Substitutions in a nanobody against a bacterial DUF3253 domain-containing protein

The target is a bacterial DUF3253 domain-containing protein.

Target sequence: MHPSDPQIEAALLALIAQRGHRASACPSEVARALSPDDWPVLMPRVRQVAGQLAQSGMLDISQGGQSVSPSTLPHGPWKGPIRVRLPRAT

Starting nanobody, numbered sequentially along the chain: QVQLQESGGGLVQAGGSLRLSCAASGSIPSNAVMGWYRQAPGKQRELLASITGSGRTNYADSVKDRFTISRDNAKNTVYLQINSLKPEDTAVYYCNSSSINSGGRFLHYWGQGTQVTVSS

Here is the predicted structure of the unmutated complex.
Amino acid sequence: MHPSDPQIEAALLALIAQRGHRASACPSEVARALSPDDWPVLMPRVRQVAGQLAQSGMLDISQGGQSVSPSTLPHGPWKGPIRVRLPRAT
Amino acid sequence: QVQLQESGGGLVQAGGSLRLSCAASGSIPSNAVMGWYRQAPGKQRELLASITGSGRTNYADSVKDRFTISRDNAKNTVYLQINSLKPEDTAVYYCNSSSINSGGRFLHYWGQGTQVTVSS
Repeated sequence: MHPSDPQIEAALLALIAQRGHRASACPSEVARALSPDDWPVLMPRVRQVAGQLAQSGMLDISQGGQSVSPSTLPHGPWKGPIRVRLPRAT
Repeated sequence: QVQLQESGGGLVQAGGSLRLSCAASGSIPSNAVMGWYRQAPGKQRELLASITGSGRTNYADSVKDRFTISRDNAKNTVYLQINSLKPEDTAVYYCNSSSINSGGRFLHYWGQGTQVTVSS
């Protein structure tokens, strides 16, 4: 069964909470946990859901150590991996 | 096994307030993120607020001035205070618990939802 968008969302939130506010995580950890045999196929949806969460203020996305504007996700050109983390203080 | 039960919804006039409760039965992992979501008919479910096991809160930009999430660990309950309600806030409100266990598996639980209806 394919993971749903709410399952991906919940997994991203759990992952960043486990890492704490001082660390980031690779979103592929969500894909690998939810679809271990086929996780690369899931990555575009994971990035899209992460972008939606970032647009709503529920997580931050960075690339190469720099924050990525939510307006460029998921449609922005991606070069290299992204990281997800808890947003800075509410 | 954790079961979540929302309560506190109902019909309210615009400008009013409600306090939603999410009572958990069973042990919630200490690292679990508790969250409140809503879904209006024909719309996607949207995340409104979250609170970590350590008490850190985060809010969607659309609600952060009107909604407050809080947690009472002694009662194993999470609350959402929703103020200055508008007709656009009409939706089913859901509670969620999300965590990752020591084996790397994600655990999530959803409540059945509570209806909030805001009349103009």

All structures and binding effects described here come from prediction, not measurement.

1. The V33→M substitution alters a CDR1 residue that only grazes target L13 and A17. Its predicted effect is to reduce binding relative to the starting design, which remains the incumbent. The variant cannot be placed reliably on the target, so no contacts explain the loss.

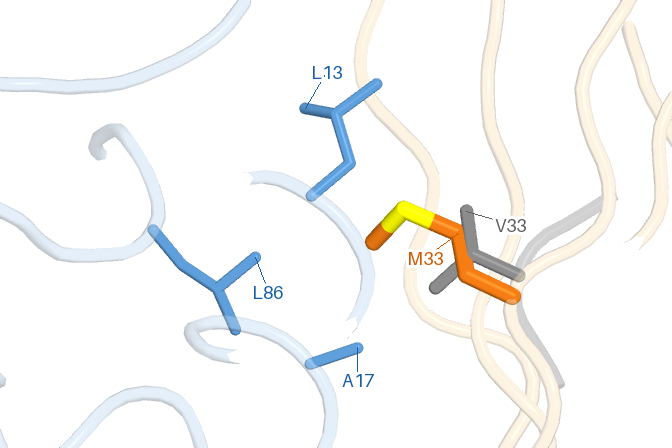
V33→M beside target L13, A17 and L86, with the old side chain in gray, the new one in orange and target residues in blue. Each close-up shows one of several predicted models, with close polar atoms joined by dashes; only those that persist from model to model count as bonds in the text.

2. S99→G removes a CDR3 side chain in light contact with target A14. The substitution is predicted to be affinity-reducing and is dropped. No dependable pose emerges, though glycine may make the loop too flexible to hold its binding shape.

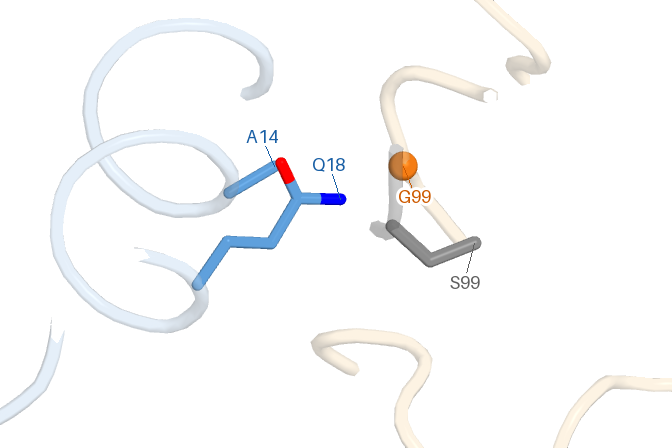
S99→G near target A14 and Q18.

3. I100→F replaces a CDR3 isoleucine that rests against target Q18. Benchmarked against the incumbent, the variant ranks higher for predicted binding and takes its place. The ring keeps the Q18 contact and spreads across target A11, A14, L15, V30 and A33, while binder H108 gains a hydrogen bond to target Q7. A broad aromatic face probably covers this nonpolar helical surface more fully than a branched aliphatic chain can.

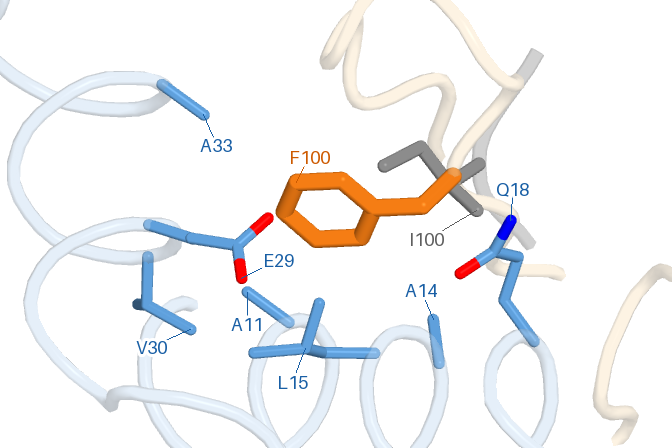
I100→F among target A11, A14, L15, Q18, V30 and A33.

4. V33→G and F100→V shrink two binder side chains, the first at the edge of target L13, A14 and A17, the second on the patch around target L15. The predicted effect is a large reduction in binding, and the incumbent stands. The complex is too uncertain to interpret. Lost nonpolar surface is a plausible cause, but it cannot be apportioned between the sites.

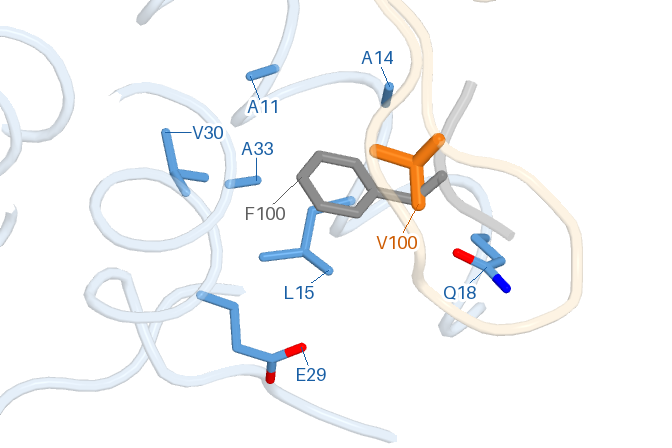
F100→V with target A11, A14, L15, Q18, V30 and A33.

5. S99→Y accompanies F100→I. The serine brushes target A14, and the phenylalanine covers the patch around target L15. The pair is computed to be affinity-reducing and is discarded. Y99 touches A14 no more firmly than serine does, and I100 retains only L15. New contacts from binder N58 to target M58 and binder D61 to target S56 apparently fail to make up for the missing ring.

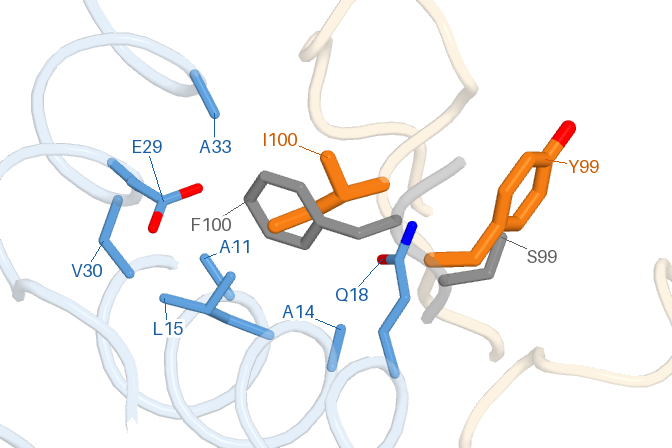
S99→Y and F100→I near target A11, A14, L15 and Q18.

6. V33→E puts a charge at the binder position bordering target L13, A14 and A17, while F106→P removes a CDR3 ring lying against target A10, A11, A14 and L34. The variant ranks far below the incumbent for predicted binding and is not kept. No reliable pose is available. A carboxylate beside nonpolar residues and a proline constraining the loop are both plausible liabilities.

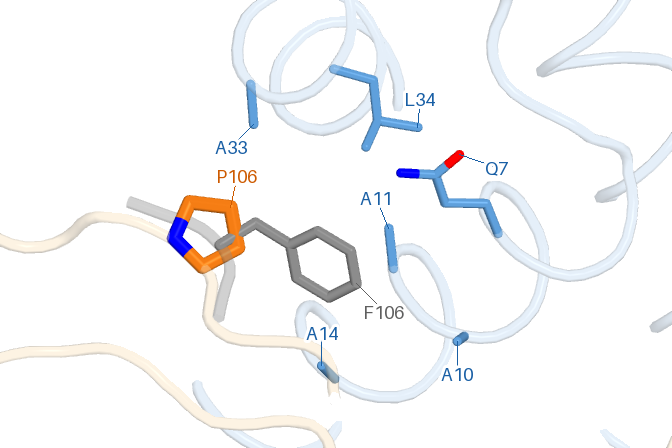
F106→P, laid onto the earlier design's pose, with target A10, A11, A14 and L34.

7. S99→E is paired with F100→I, again changing the serine beside target A14 and the ring over target L15. The modelled effect is weaker binding, leaving the incumbent unchanged. E99 only skims A14. I100 contacts L15 and makes a backbone hydrogen bond to target Q18, and binder F106 reaches target A33. The reduced coverage shared with variant 5 points to position 100, although neither variant isolates it.

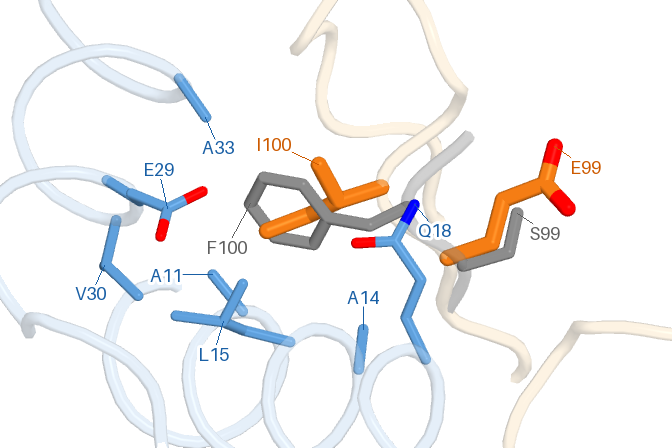
S99→E and F100→I near target A14, L15, Q18 and A33.

8. F100→Y and F106→L alter the two CDR3 rings, which between them cover target A10, A11, A14, L15, Q18, V30, A33 and L34. The combination is predicted to be affinity-neutral and is not adopted. Y100 contacts A14 and L15 and hydrogen-bonds to the A11 backbone, while L106 holds A11 and L34. Binder V33 and Y37 gain contacts with target A14 and P6, respectively, but binder H108 loses its bond to target Q7. Gains and losses may simply balance.

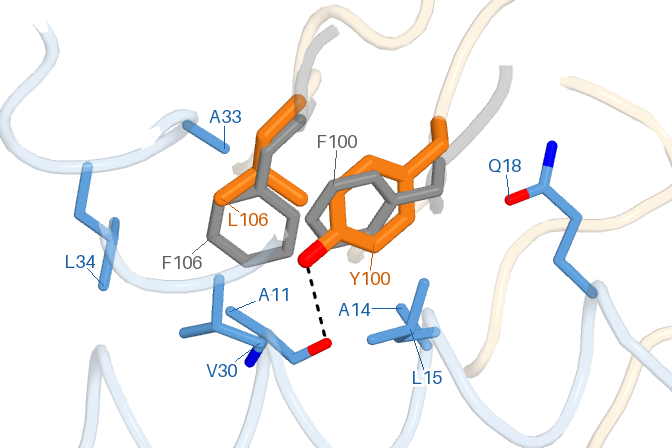
F100→Y and F106→L with target A11, A14, L15 and L34.

9. T57→A changes a CDR2 residue with no persistent target contact, and S98→A changes a CDR3 residue resting on target A10. The variant outranks the incumbent for predicted binding, and both substitutions are carried forward. A57 stays off the target, and A98 keeps the A10 contact. Binder H108 gains A10 but loses its hydrogen bond to target Q7, and binder F100 loses target V30. Removing a hydroxyl from a nonpolar contact could explain the gain, though an indirect effect of A57 remains possible.

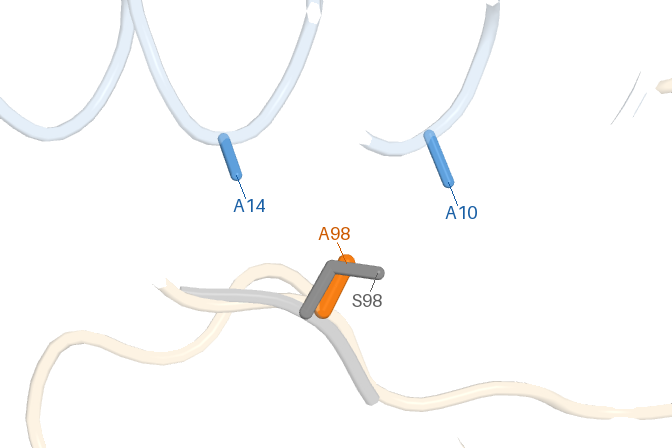
S98→A beside target A10 and A14.

10. F100→H and F106→W replace the binder rings that contact target A11, A14, L15 and A33 and target A10, A11 and L34, respectively. Predicted binding falls sharply, and the incumbent is retained. The variant has no trustworthy pose. Histidine may be too polar for its patch, or tryptophan too bulky beside it.

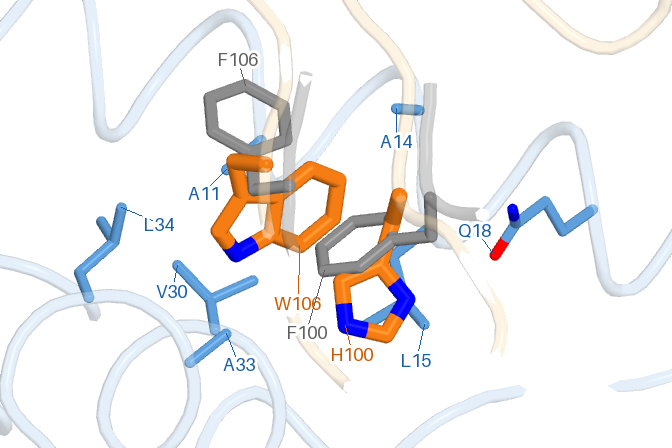
F100→H and F106→W with target A11, A14, L15, A33 and L34.

11. N58→R changes a CDR2 residue lying against target M58 and P87, and F100→I removes the ring from the patch around target L15. The pair is computed to be strongly affinity-reducing and is dropped. R58 contacts P87 and hydrogen-bonds to its backbone, but binder R56 loses its own bond there, so the arginines appear to trade one interaction. I100 again holds only L15, which probably contributes to the loss.

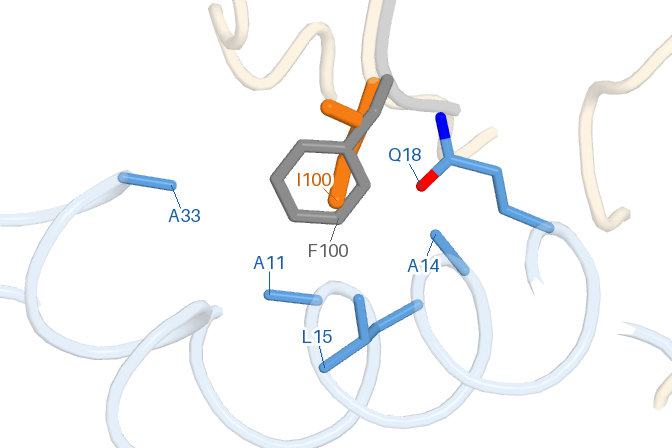
F100→I with target A11, A14, L15, Q18 and A33.

12. F106→L and H108→I alter CDR3 residues that contact target A10, A11 and L34 and target Q7 and A10, respectively. The variant ranks higher for predicted binding and becomes the incumbent. L106 sits against A11, A33 and L34, while I108 only brushes Q7 and L34. Binder F100 regains target V30, and framework R45 reaches target P6. The aliphatic pair may let the loop settle better around F100, but neither substitution can be credited alone.

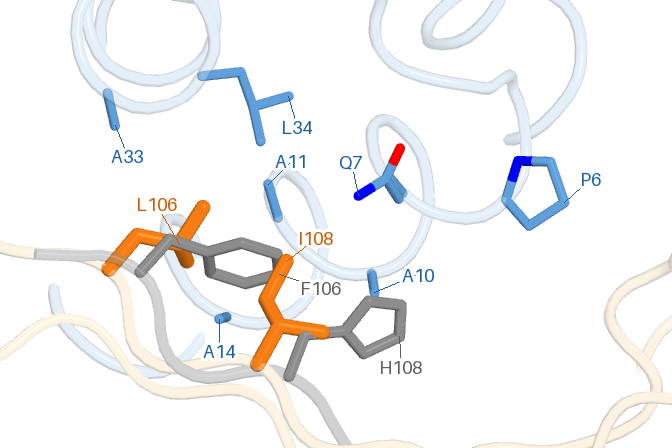
F106→L and H108→I with target Q7, A10, A11, A33 and L34.

13. V33→F enlarges the binder residue now resting on target L13, and G103→D changes a CDR3 glycine with no lasting target contact. The predicted effect is much weaker binding, so the incumbent stays. F33 keeps L13, and D103 remains off the target. Binder T52 and I108 gain target A17 and A10, respectively, but F100 loses target A11 and Q18, and R45 loses target P6. Replacing the glycine may distort the loop that presents F100, although the two substitutions are not separated here.

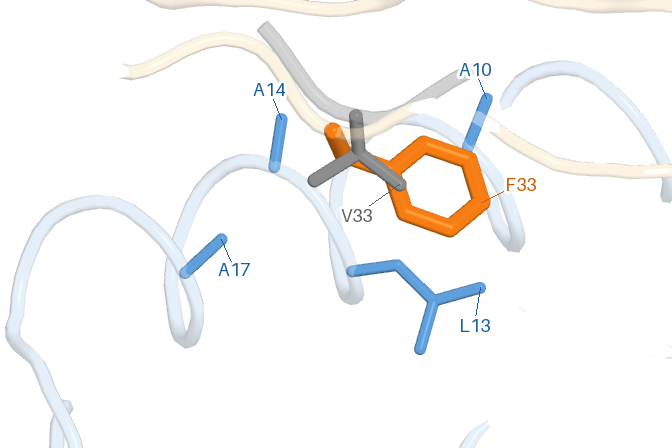
V33→F with target A10, L13, A14 and A17.

14. S54→E adds a charge at a CDR2 position that makes no consistent target contact. It is predicted to be affinity-neutral and is not retained. The glutamate also finds no partner, which probably accounts for the lack of effect.

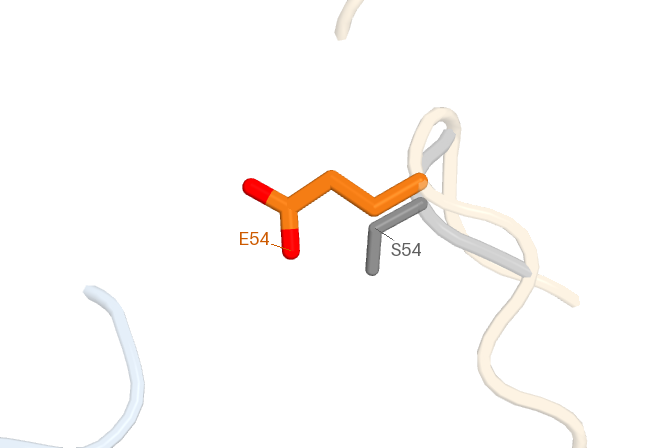
S54→E, with no target residue close enough to be drawn.

15. V33→F, at the contact with target L13, is combined with G55→D, at a CDR2 position lying off the target. The variant ranks above the incumbent for predicted binding and replaces it. F33 holds L13, and D55 makes no stable contact. Binder N31 gains target Q18, T52 gains target A17, and framework Y37 hydrogen-bonds to target E9. Binder F100 gives up Q18 and V30, and R45 gives up P6, suggesting a small shift in how the nanobody sits. Since variant 13 shares F33, the contrast suggests that D103 is harmful, that D55 helps indirectly, or both.

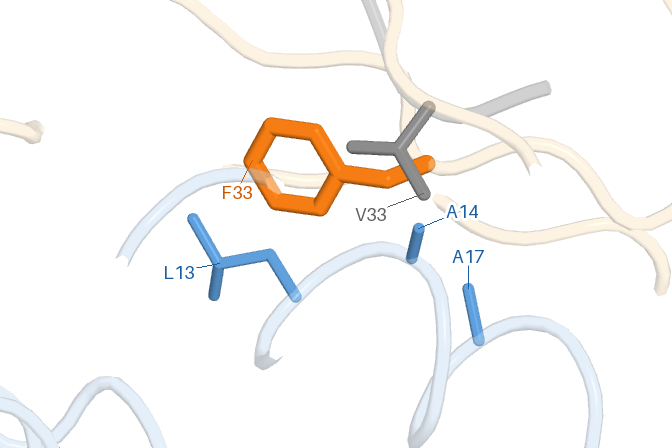
V33→F beside target L13, A14 and A17.

16. I108→E puts a carboxylate on a CDR3 residue that now lies against target A10. The predicted effect is a large loss of binding, and the incumbent is kept. E108 only grazes target Q7 and A10. Binder F33 gains target A10 and A14, and framework L47 moves from target L13 to E9, while the N31 contact with target Q18 and the Y37 hydrogen bond disappear. An unpaired charge at this nonpolar contact probably unsettles the wider interface.

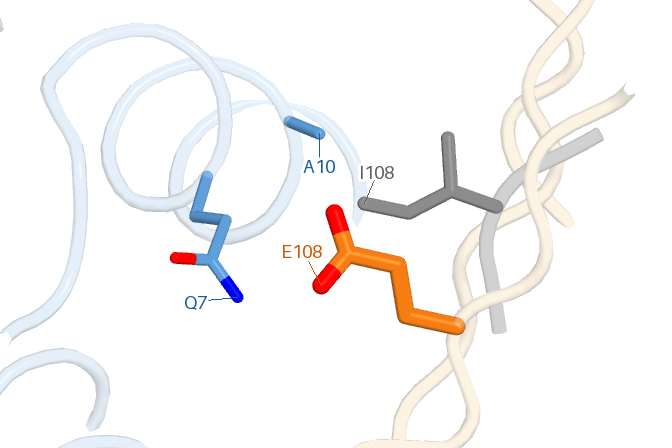
I108→E beside target Q7 and A10.

17. R56→D and N58→Y alter CDR2 residues facing the target's loops, where the arginine contacts H21 and A89 and the asparagine contacts P87. The pair is computed to be affinity-neutral and is not adopted. D56 retains only a slight touch of H21, and binder T52 loses target A17, but Y58 lies across target L86 and P87. The added ring contact may offset the loss of arginine's reach.

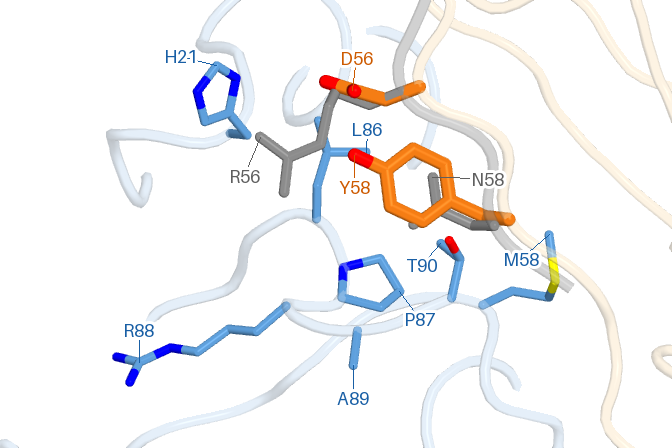
R56→D and N58→Y with target H21, L86, P87 and A89.

18. F100→I, now on its own, removes the binder ring from target A11, A14, L15 and A33. The variant ranks lower for predicted binding, and the incumbent stands. I100 reaches only A14 and L15, and binder R56 loses target A89. As the reverse of variant 3 in a different background, this supports the inference that the patch favors phenylalanine's broader surface.

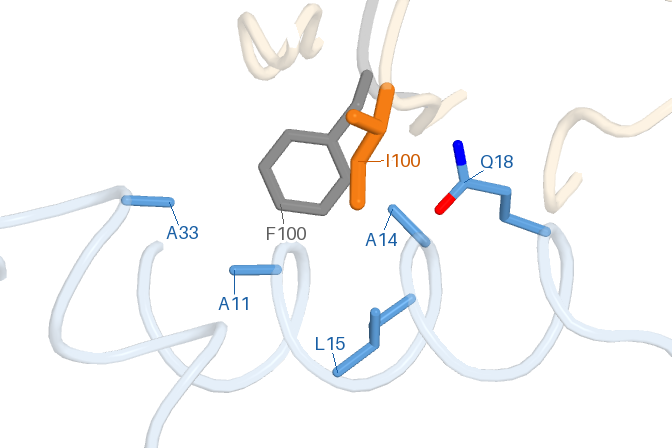
F100→I among target A11, A14, L15, Q18 and A33.

19. S54→E is tested on the current incumbent, in which the serine lightly touches target H21. Its predicted effect is to improve binding, and it is carried forward. E54 forms a salt bridge with target R22. The same substitution finds no partner in variant 14, so the intervening V33→F and G55→D pair has probably brought this part of CDR2 within reach of the arginine.

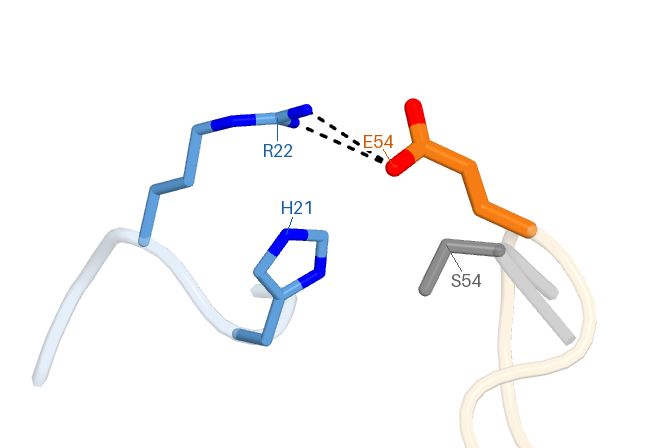
S54→E with target H21 and R22.

Variant 19 is the best design overall, ranking far above the starting nanobody for predicted binding, with a confidently modelled interface. It carries V33→F, S54→E, G55→D, T57→A, S98→A, I100→F, F106→L and H108→I.

Final sequence: QVQLQESGGGLVQAGGSLRLSCAASGSIPSNAFMGWYRQAPGKQRELLASITGEDRANYADSVKDRFTISRDNAKNTVYLQINSLKPEDTAVYYCNSASFNSGGRLLIYWGQGTQVTVSS

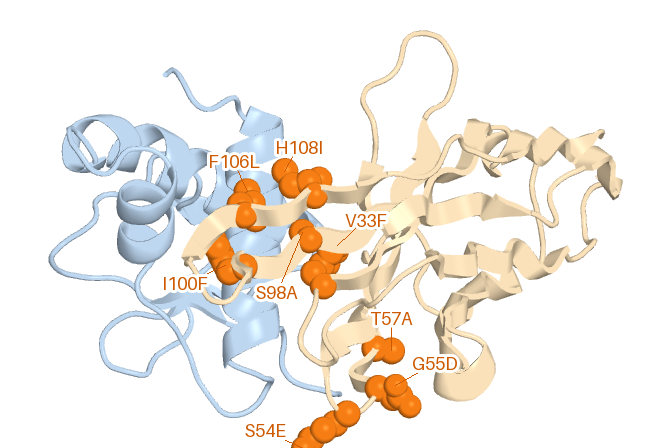
The whole final complex, with the target in pale blue, the binder in pale orange and side chains that differ from the start as orange spheres.

The predictions favor a binder that covers the target's alanine- and leucine-rich helical surface with nonpolar side chains. The clearest preference is for phenylalanine at binder position 100, over target A11, A14, L15 and A33. Binder A98, L106 and I108 gather around target A10, while F33 and framework L47 cover target L13, although the substitutions among these are each adopted only as part of a pair.

Polar groups are favored at the margins, where they have partners: binder E54 with target R22, Y37 with target E9, R56 with the P87 backbone, and the D61 backbone with that of target S56. Binder positions 56 and 58 appear to allow some compensating change.

The predictions argue against isoleucine at binder position 100, glutamate at 108, glycine at 99 and methionine at 33. Proline at 106, aspartate at 103 and the H100/W106 combination are also suspect, though only on evidence from double substitutions.